Fitting a nanobody to a bacterial archease domain-containing protein

This site on a bacterial archease domain-containing protein poses a problem of mixed chemistry. Oily leucine and phenylalanine side chains lie among charged groups and exposed loop backbone, so a binder has to cover nonpolar surface without leaving polar atoms short of partners. All structures and outcomes here come from computation, and none from measurement.

The target sequence is: MKRYTEFEHTADIGVDIYGRTRAELFQNAGYALFNSMINVVAITPIVVRTVKINSEDSELLLMNWLRELLYLFSIHQEVYAEFTIDTLRADALEATIKGEPLDLEKHQFHTEIKAITYHQFSVTHKHGRWKARVIFDV

The starting nanobody is: QVQLQESGGGLVQPGGSLRLSCAASGSTFSRLIMGWYRQAPGKQRELVAAIFPRGRTGYADSVKGRFTISRDNAKNTVYLQMNSLKPEDTAVYYCTAKYFGSLGLYWGQGTQVTVSS

Predicted complex (target, then binder):
């Protein structure tokens, strides 16, 4: 099962993210974010961080998850390759992420993602499957 | 062809400040990921700070709050402001540049920073 697929959206990056569970959807969303910026295969997951998010709007929890991951990349100068949702409620989550310090020699960057946009943002659950559509502003 | 020239290194007392500069040529500077590495005697090089074309910055934990990376695209120059310097900051500091999609990293010649009483 593919974690995500890209679709054309002008100069930005569009991704369709899939999951058999809502937790898997969130895990695959983290992967899609980082793999769009950087070759995730090159990341050695030696640093562990815990993430906790509360969202006032449950429909935006996935958006807030992705925004937090992008923030952590900036504040810690770390790149992440593994994303585990430990607990997941309608409006909150706790997760464990693994990665390593950024190394410009080791890590190959595809692009810079400036923001996670609301444009065409959706999270749907149909036929026992979860799907999210997200556009990354590059 | 990216050429990088560092300046501003020297000897400073603990608690002091230095500002490193790196002039870049031979490229479209505004598209480059710029970085500063350092290498202390007997140690591996480490990434100290990076600044991306859209202004996103990152810092090693050991320098966070004390060092600031910035860029001036009009002057094709990246800076590293180093405050509250400690003896463990003693190293050769290297300016680096990288294009998106590249595996390669361009390196300057390095500038020595020595923090000592």

Residues are numbered sequentially along each chain, without an antibody scheme. Of the binder's variable loops, CDR2 initially reaches target F73, Q77 and E112, while CDR3 lies along the target loop from L104 to E112. Each trial edits the baseline, meaning the best design so far, and is compared with it.

Trial 1 pairs G58P with G101N, and the predicted effect on binding is favorable. In CDR2, binder G58 only grazes target S74 and Q77, whereas proline rests against both and reaches target L102. In CDR3, the new asparagine keeps glycine's backbone hydrogen bonds to target Q108 and F109 and adds a bond to target H110. Proline may fill space while stiffening its loop, but either edit could be responsible. Both enter the baseline.

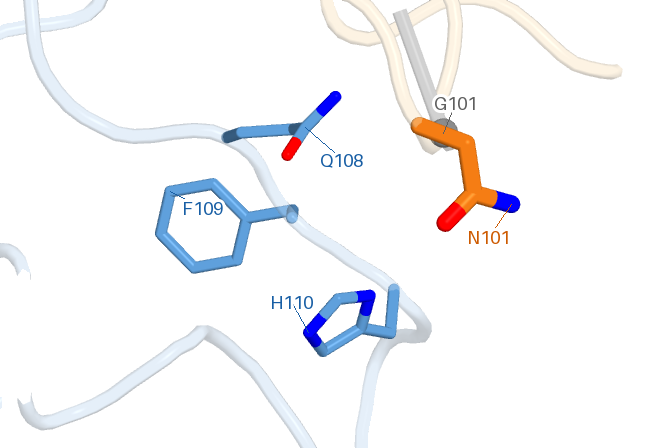
G101N beside target Q108, F109 and H110, with the old side chain in gray, the new one in orange and target residues in blue. These views use one predicted model apiece and draw its polar contacts as dashes; the discussion ignores those that don't recur across predictions.

After R31S and R56Y in trial 2, the binder is predicted to hold the target more tightly than the baseline does. Binder position 31, in CDR1, makes no lasting contact either way. In CDR2, binder R56 lies against target L70, F73 and S74 and hydrogen bonds to S74 and the backbone of target I113 and K114. Tyrosine instead lies against target F73 and L102 and bonds to the F73 backbone. A ring plausibly suits this oily patch better than a charge does, although the edits are not separated. Both are carried forward.

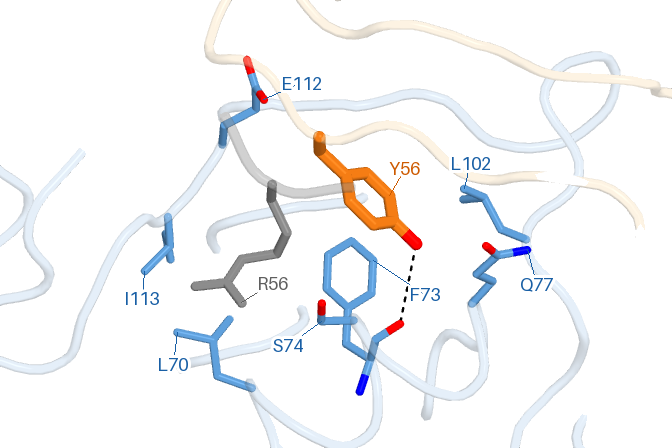
R56Y among target L70, F73, S74, L102 and E112.

In trial 3, the complex carrying F52L and N101G is predicted to be far weaker than the baseline. Binder F52, in CDR2, spans target L104, F109 and E112, and the smaller leucine no longer reaches L104. Glycine regains a backbone hydrogen bond with target F109, but binder K98 and F100 lose interactions with that residue. The missing ring is a reasonable suspect, and the baseline stands.

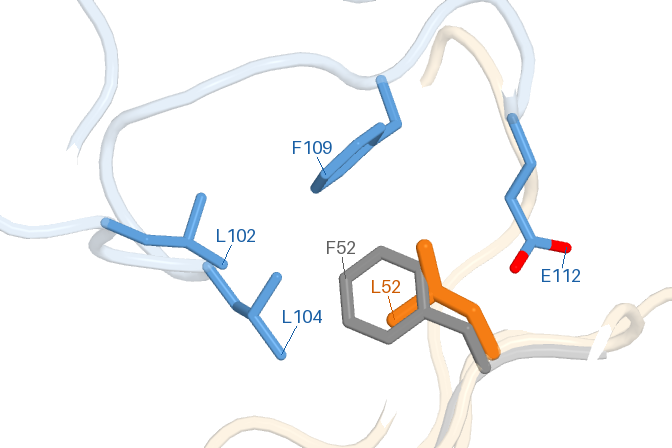
F52L beside target L102, L104, F109 and E112.

Trial 4 introduces P53K and Y59R in CDR2, and predicted binding is impaired. Lysine gains a backbone hydrogen bond to target E112, which proline only brushes, and arginine keeps tyrosine's backbone bond to target Q77. Neither new charge finds a salt bridge, while binder I33 and Y37 lose their packing against target L104 and E105, respectively. These indirect losses may outweigh the gain. Neither edit is kept.

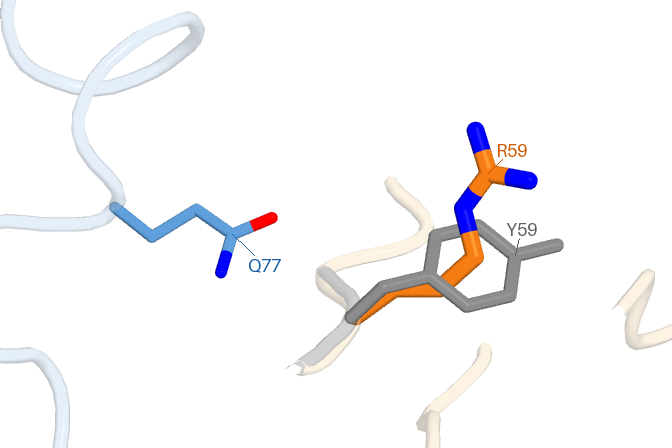
Y59R next to target Q77.

For trial 5, consider Y56L with Y59F, a pair expected to worsen binding. Leucine still touches target F73 and picks up target E112, but gives up tyrosine's contact with target L102 and its bond to the F73 backbone. At binder position 59, the backbone bond moves from target Q77 to S74. Leucine may be too short to cover the patch that tyrosine bridges. Both tyrosines stay.

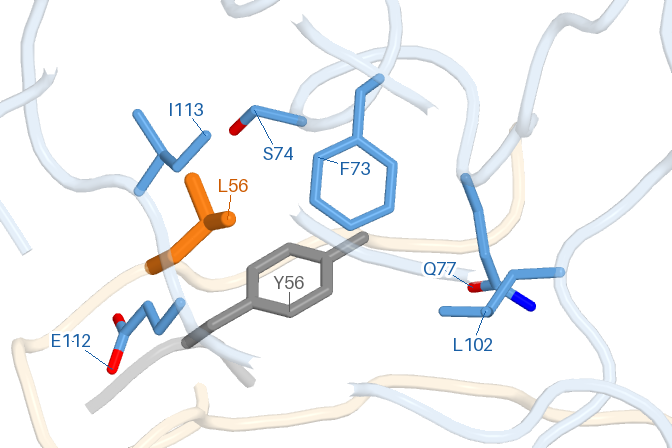
Y56L among target F73, S74, L102 and E112.

Trial 6 makes L103Q and L105I in CDR3, with essentially no predicted effect on binding. Binder L103 scarcely meets target K106 and Q108, while glutamine hydrogen bonds to Q108. Isoleucine covers target L104 and E105 just as leucine does. An exposed hydrogen bond often earns little because it replaces bonds to water, which could apply here. The baseline is retained.

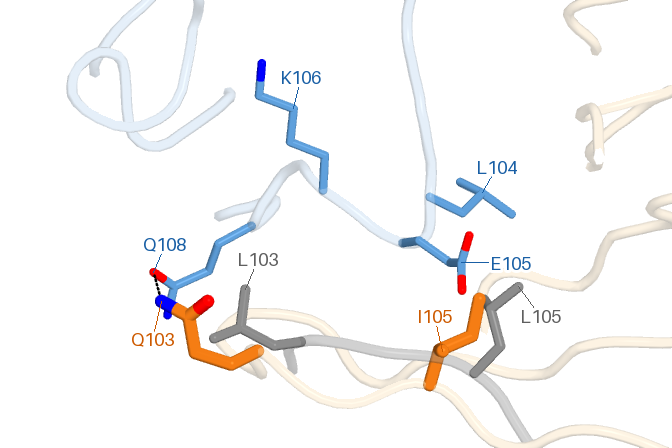
L103Q and L105I along target L104, E105, K106 and Q108.

After T57N and N101S in trial 7, the modelled binder holds on about as tightly as the baseline does. Binder position 57, in CDR2, only skims target Q77 with either side chain. Serine at binder position 101 keeps the hydrogen bond to target Q108, which comes from the binder's backbone. Exchanging small polar groups seems to matter little here, and neither edit is adopted.

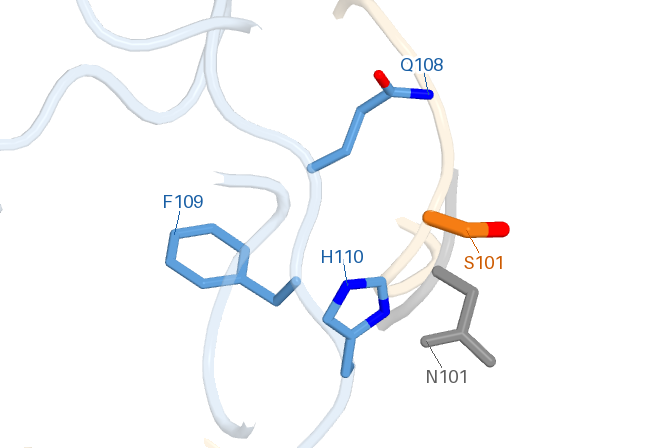
N101S beside target Q108, F109 and H110.

In trial 8, the complex with the Y56F and P58H variant is computed to be less tight than the baseline. Phenylalanine lacks tyrosine's hydroxyl, and it loses both the bond to the target F73 backbone and the packing against target F73 and L102, making only a backbone bond to target E112. Histidine preserves proline's contacts with target Q77 and L102. The contacts point toward binder position 56, though losing proline's rigidity could also cost something. The pair is dropped.

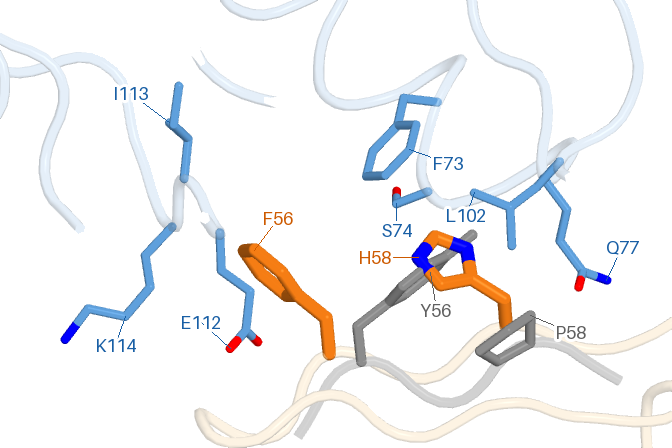
Y56F and P58H among target F73, S74, Q77, L102 and E112.

Trial 9 combines P53T with N101F, and modelled binding is severely impaired. Threonine forms hydrogen bonds to target E112 that proline lacks, and phenylalanine adds packing against target F109 and H110. Elsewhere, binder Y37 loses target E105 and binder Y59 loses its bond to target Q77. The contacts do not explain so large a decline, a reminder that local gains need not improve the whole interface. The baseline stays.

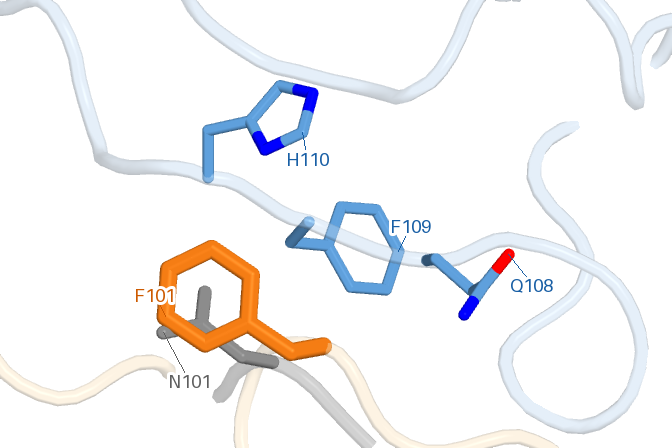
N101F beside target Q108, F109 and H110.

For trial 10, consider N101G with L105F, a pair expected to improve binding. Glycine keeps the bond to target Q108 and restores a backbone-to-backbone bond with target F109. Phenylalanine covers target L104 and E105 as leucine does, perhaps more fully with its broad ring. Binder R54 also gains a salt bridge with target D137, while binder I33 loses its packing. Both edits join the baseline. Since N101G also appears in trial 3, F52L becomes the likelier cause of that loss.

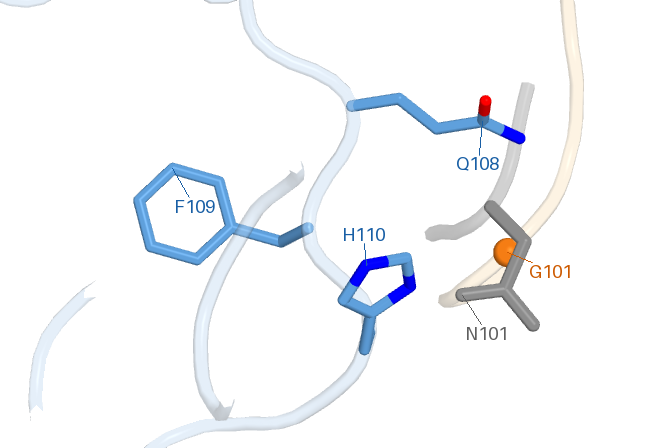
N101G beside target Q108, F109 and H110.

Trial 11 pairs F52L with Y56F, and the predicted effect on binding is unfavorable. Leucine again keeps target F109 and E112 but lets go of target L104. This time phenylalanine at binder position 56 retains tyrosine's packing against target F73, S74 and L102, and adds target Q77. That suggests the shorter reach at binder position 52 is the main cost. Neither edit is kept.

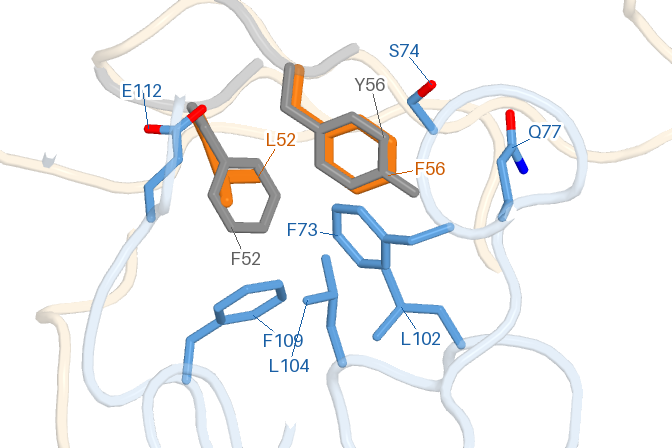
F52L and Y56F among target F73, L102, L104, F109 and E112.

After F52M and R54Y in trial 12, the binder is predicted to hold the target far more loosely than the baseline does. The variant cannot be placed reliably, so only the old contacts offer clues. Binder R54, in CDR2, pairs with target D137, bonds to the target V138 backbone and lies along target E112 and K114, despite the latter's like charge. Tyrosine cannot supply that salt bridge, and methionine removes the ring that meets target L104 and F109. Either loss could matter, and the baseline stands.

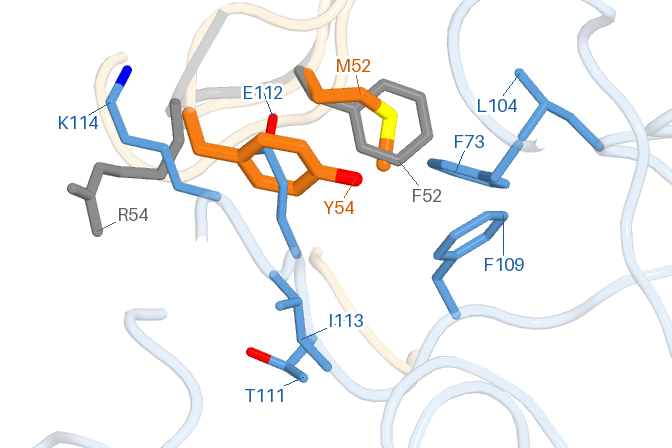
F52M and R54Y, overlaid on the earlier design's pose, with target L104, F109, E112 and K114.

In trial 13, the complex carrying F52Y and F100L is predicted to be much weaker than the baseline. No trustworthy arrangement emerges for it. In the baseline, binder F100 in CDR3 lies along target F109, H110, T111 and E112, sharing F109 and E112 with binder F52. Adding a hydroxyl to one ring while removing the other may disrupt this cluster. Both phenylalanines stay.

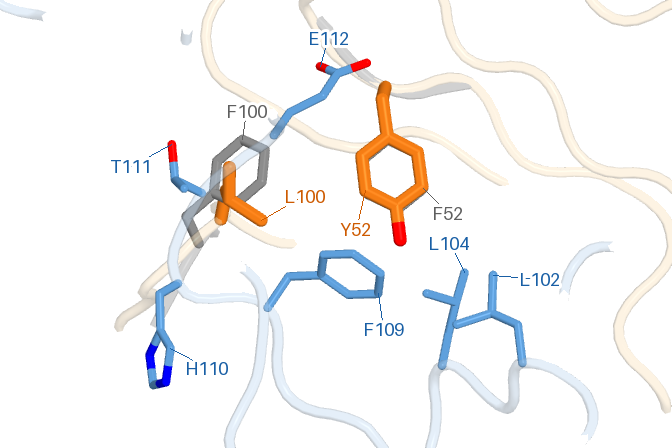
F52Y and F100L, overlaid on the earlier design's pose, with target L104, F109, H110, T111 and E112.

Trial 14 introduces G55T and F100L, and computed binding is impaired. Threonine in CDR2 keeps glycine's backbone bond to target E112. Leucine, however, merely brushes target F109, H110 and T111, where phenylalanine sits closely, and the salt bridge between binder R54 and target D137 disappears. A flat ring probably covers this stretch of loop better than a branched chain, although G55T may contribute. The pair is set aside.

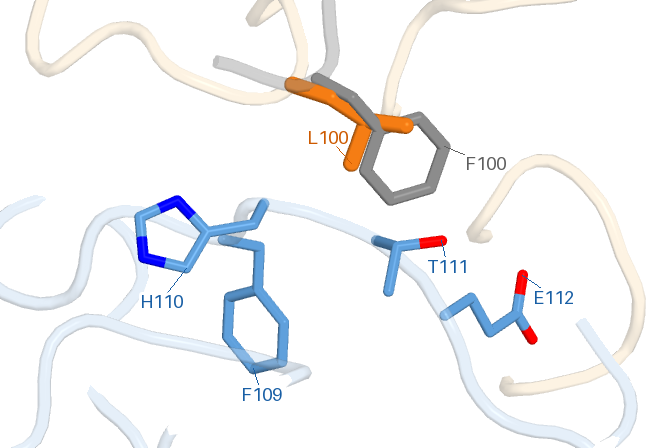
F100L along target F109, H110, T111 and E112.

For trial 15, consider I33Y with F52K, a pair expected to worsen binding greatly. The variant's position on the target is too uncertain for new contacts to be read. Binder I33, in CDR1, has no persistent target contact in the baseline, but a bulky tyrosine could crowd its neighbors. Lysine would bring a charge to where binder F52 meets the nonpolar target L104 and F109, probably a costly place to shed water. The baseline is retained.

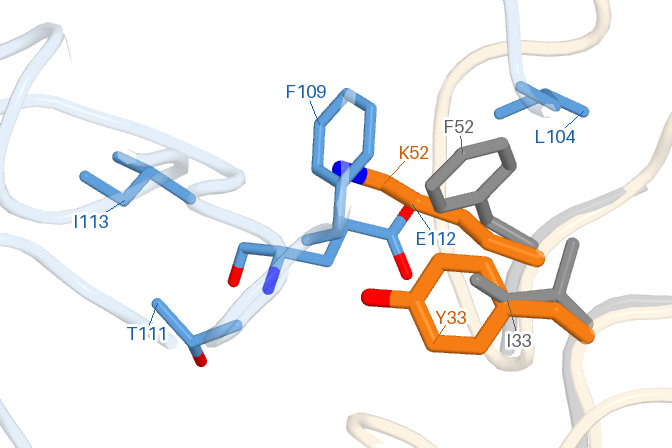
I33Y and F52K, overlaid on the earlier design's pose, with target L104, F109 and E112.

Trial 16 makes P53F and S102R, and the predicted effect on binding is unfavorable. Binder P53 and, in CDR3, S102 only graze target E112 and Q108, respectively, and their replacements bond to those residues through backbone alone. Meanwhile binder Y56 loses target L102, binder F100 loses target H110, and binder G101 loses its bond to target Q108. The added bulk may unsettle well-placed neighbors. Neither edit is kept.

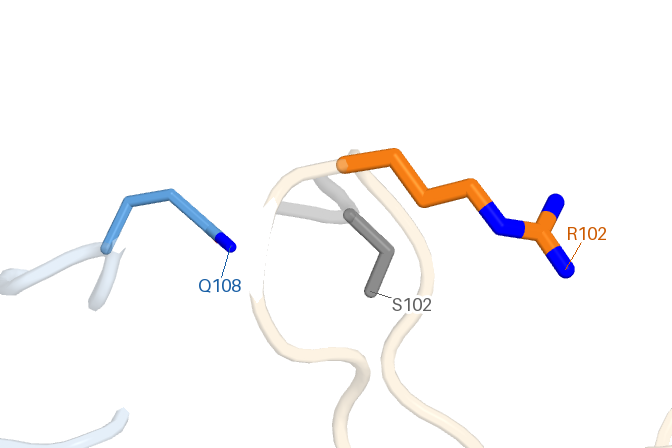
S102R next to target Q108.

The best design overall is the one from trial 10, which has a confidently modelled interface and is predicted to bind far better than the start. It carries R31S, R56Y, G58P and L105F, with binder position 101 back at its original glycine.

Its sequence is: QVQLQESGGGLVQPGGSLRLSCAASGSTFSSLIMGWYRQAPGKQRELVAAIFPRGYTPYADSVKGRFTISRDNAKNTVYLQMNSLKPEDTAVYYCTAKYFGSLGFYWGQGTQVTVSS

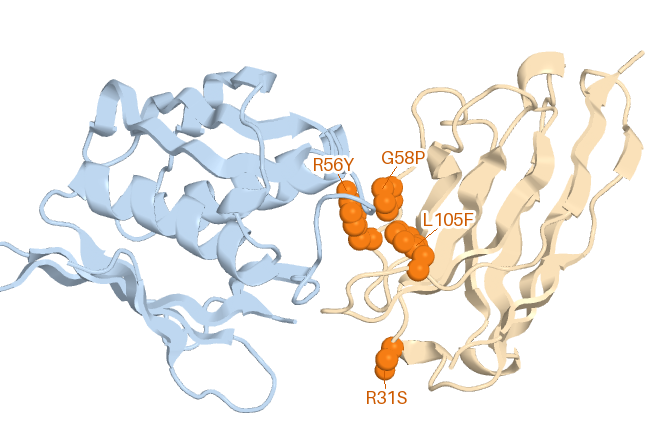
The whole final complex, with the target in pale blue, the binder in pale orange and side chains that differ from the start as orange spheres.

Against this target, the predictions favor an aromatic center, with binder F52 spanning target L104, F109 and E112 and binder F100 lying along target F109 to E112. Around it, they favor tyrosine at binder position 56 against target F73 and L102, proline at binder position 58 against target Q77 and L102, and a nonpolar side chain at binder position 105, phenylalanine in the best design, over target L104 and E105. Polar support comes from binder R54 pairing with target D137, and from a small residue at binder position 101 whose backbone meets target Q108.

Because the edits come in pairs, these individual preferences are inferences. Still, every variant that replaces binder F52, P53, Y56 or F100 fares worse, while binder positions 57 and 103 appear tolerant of the polar substitutions tried. The predictions argue against shrinking the central rings, bringing polar or charged groups into binder position 52, and adding bulk that wins a local contact at the expense of established ones.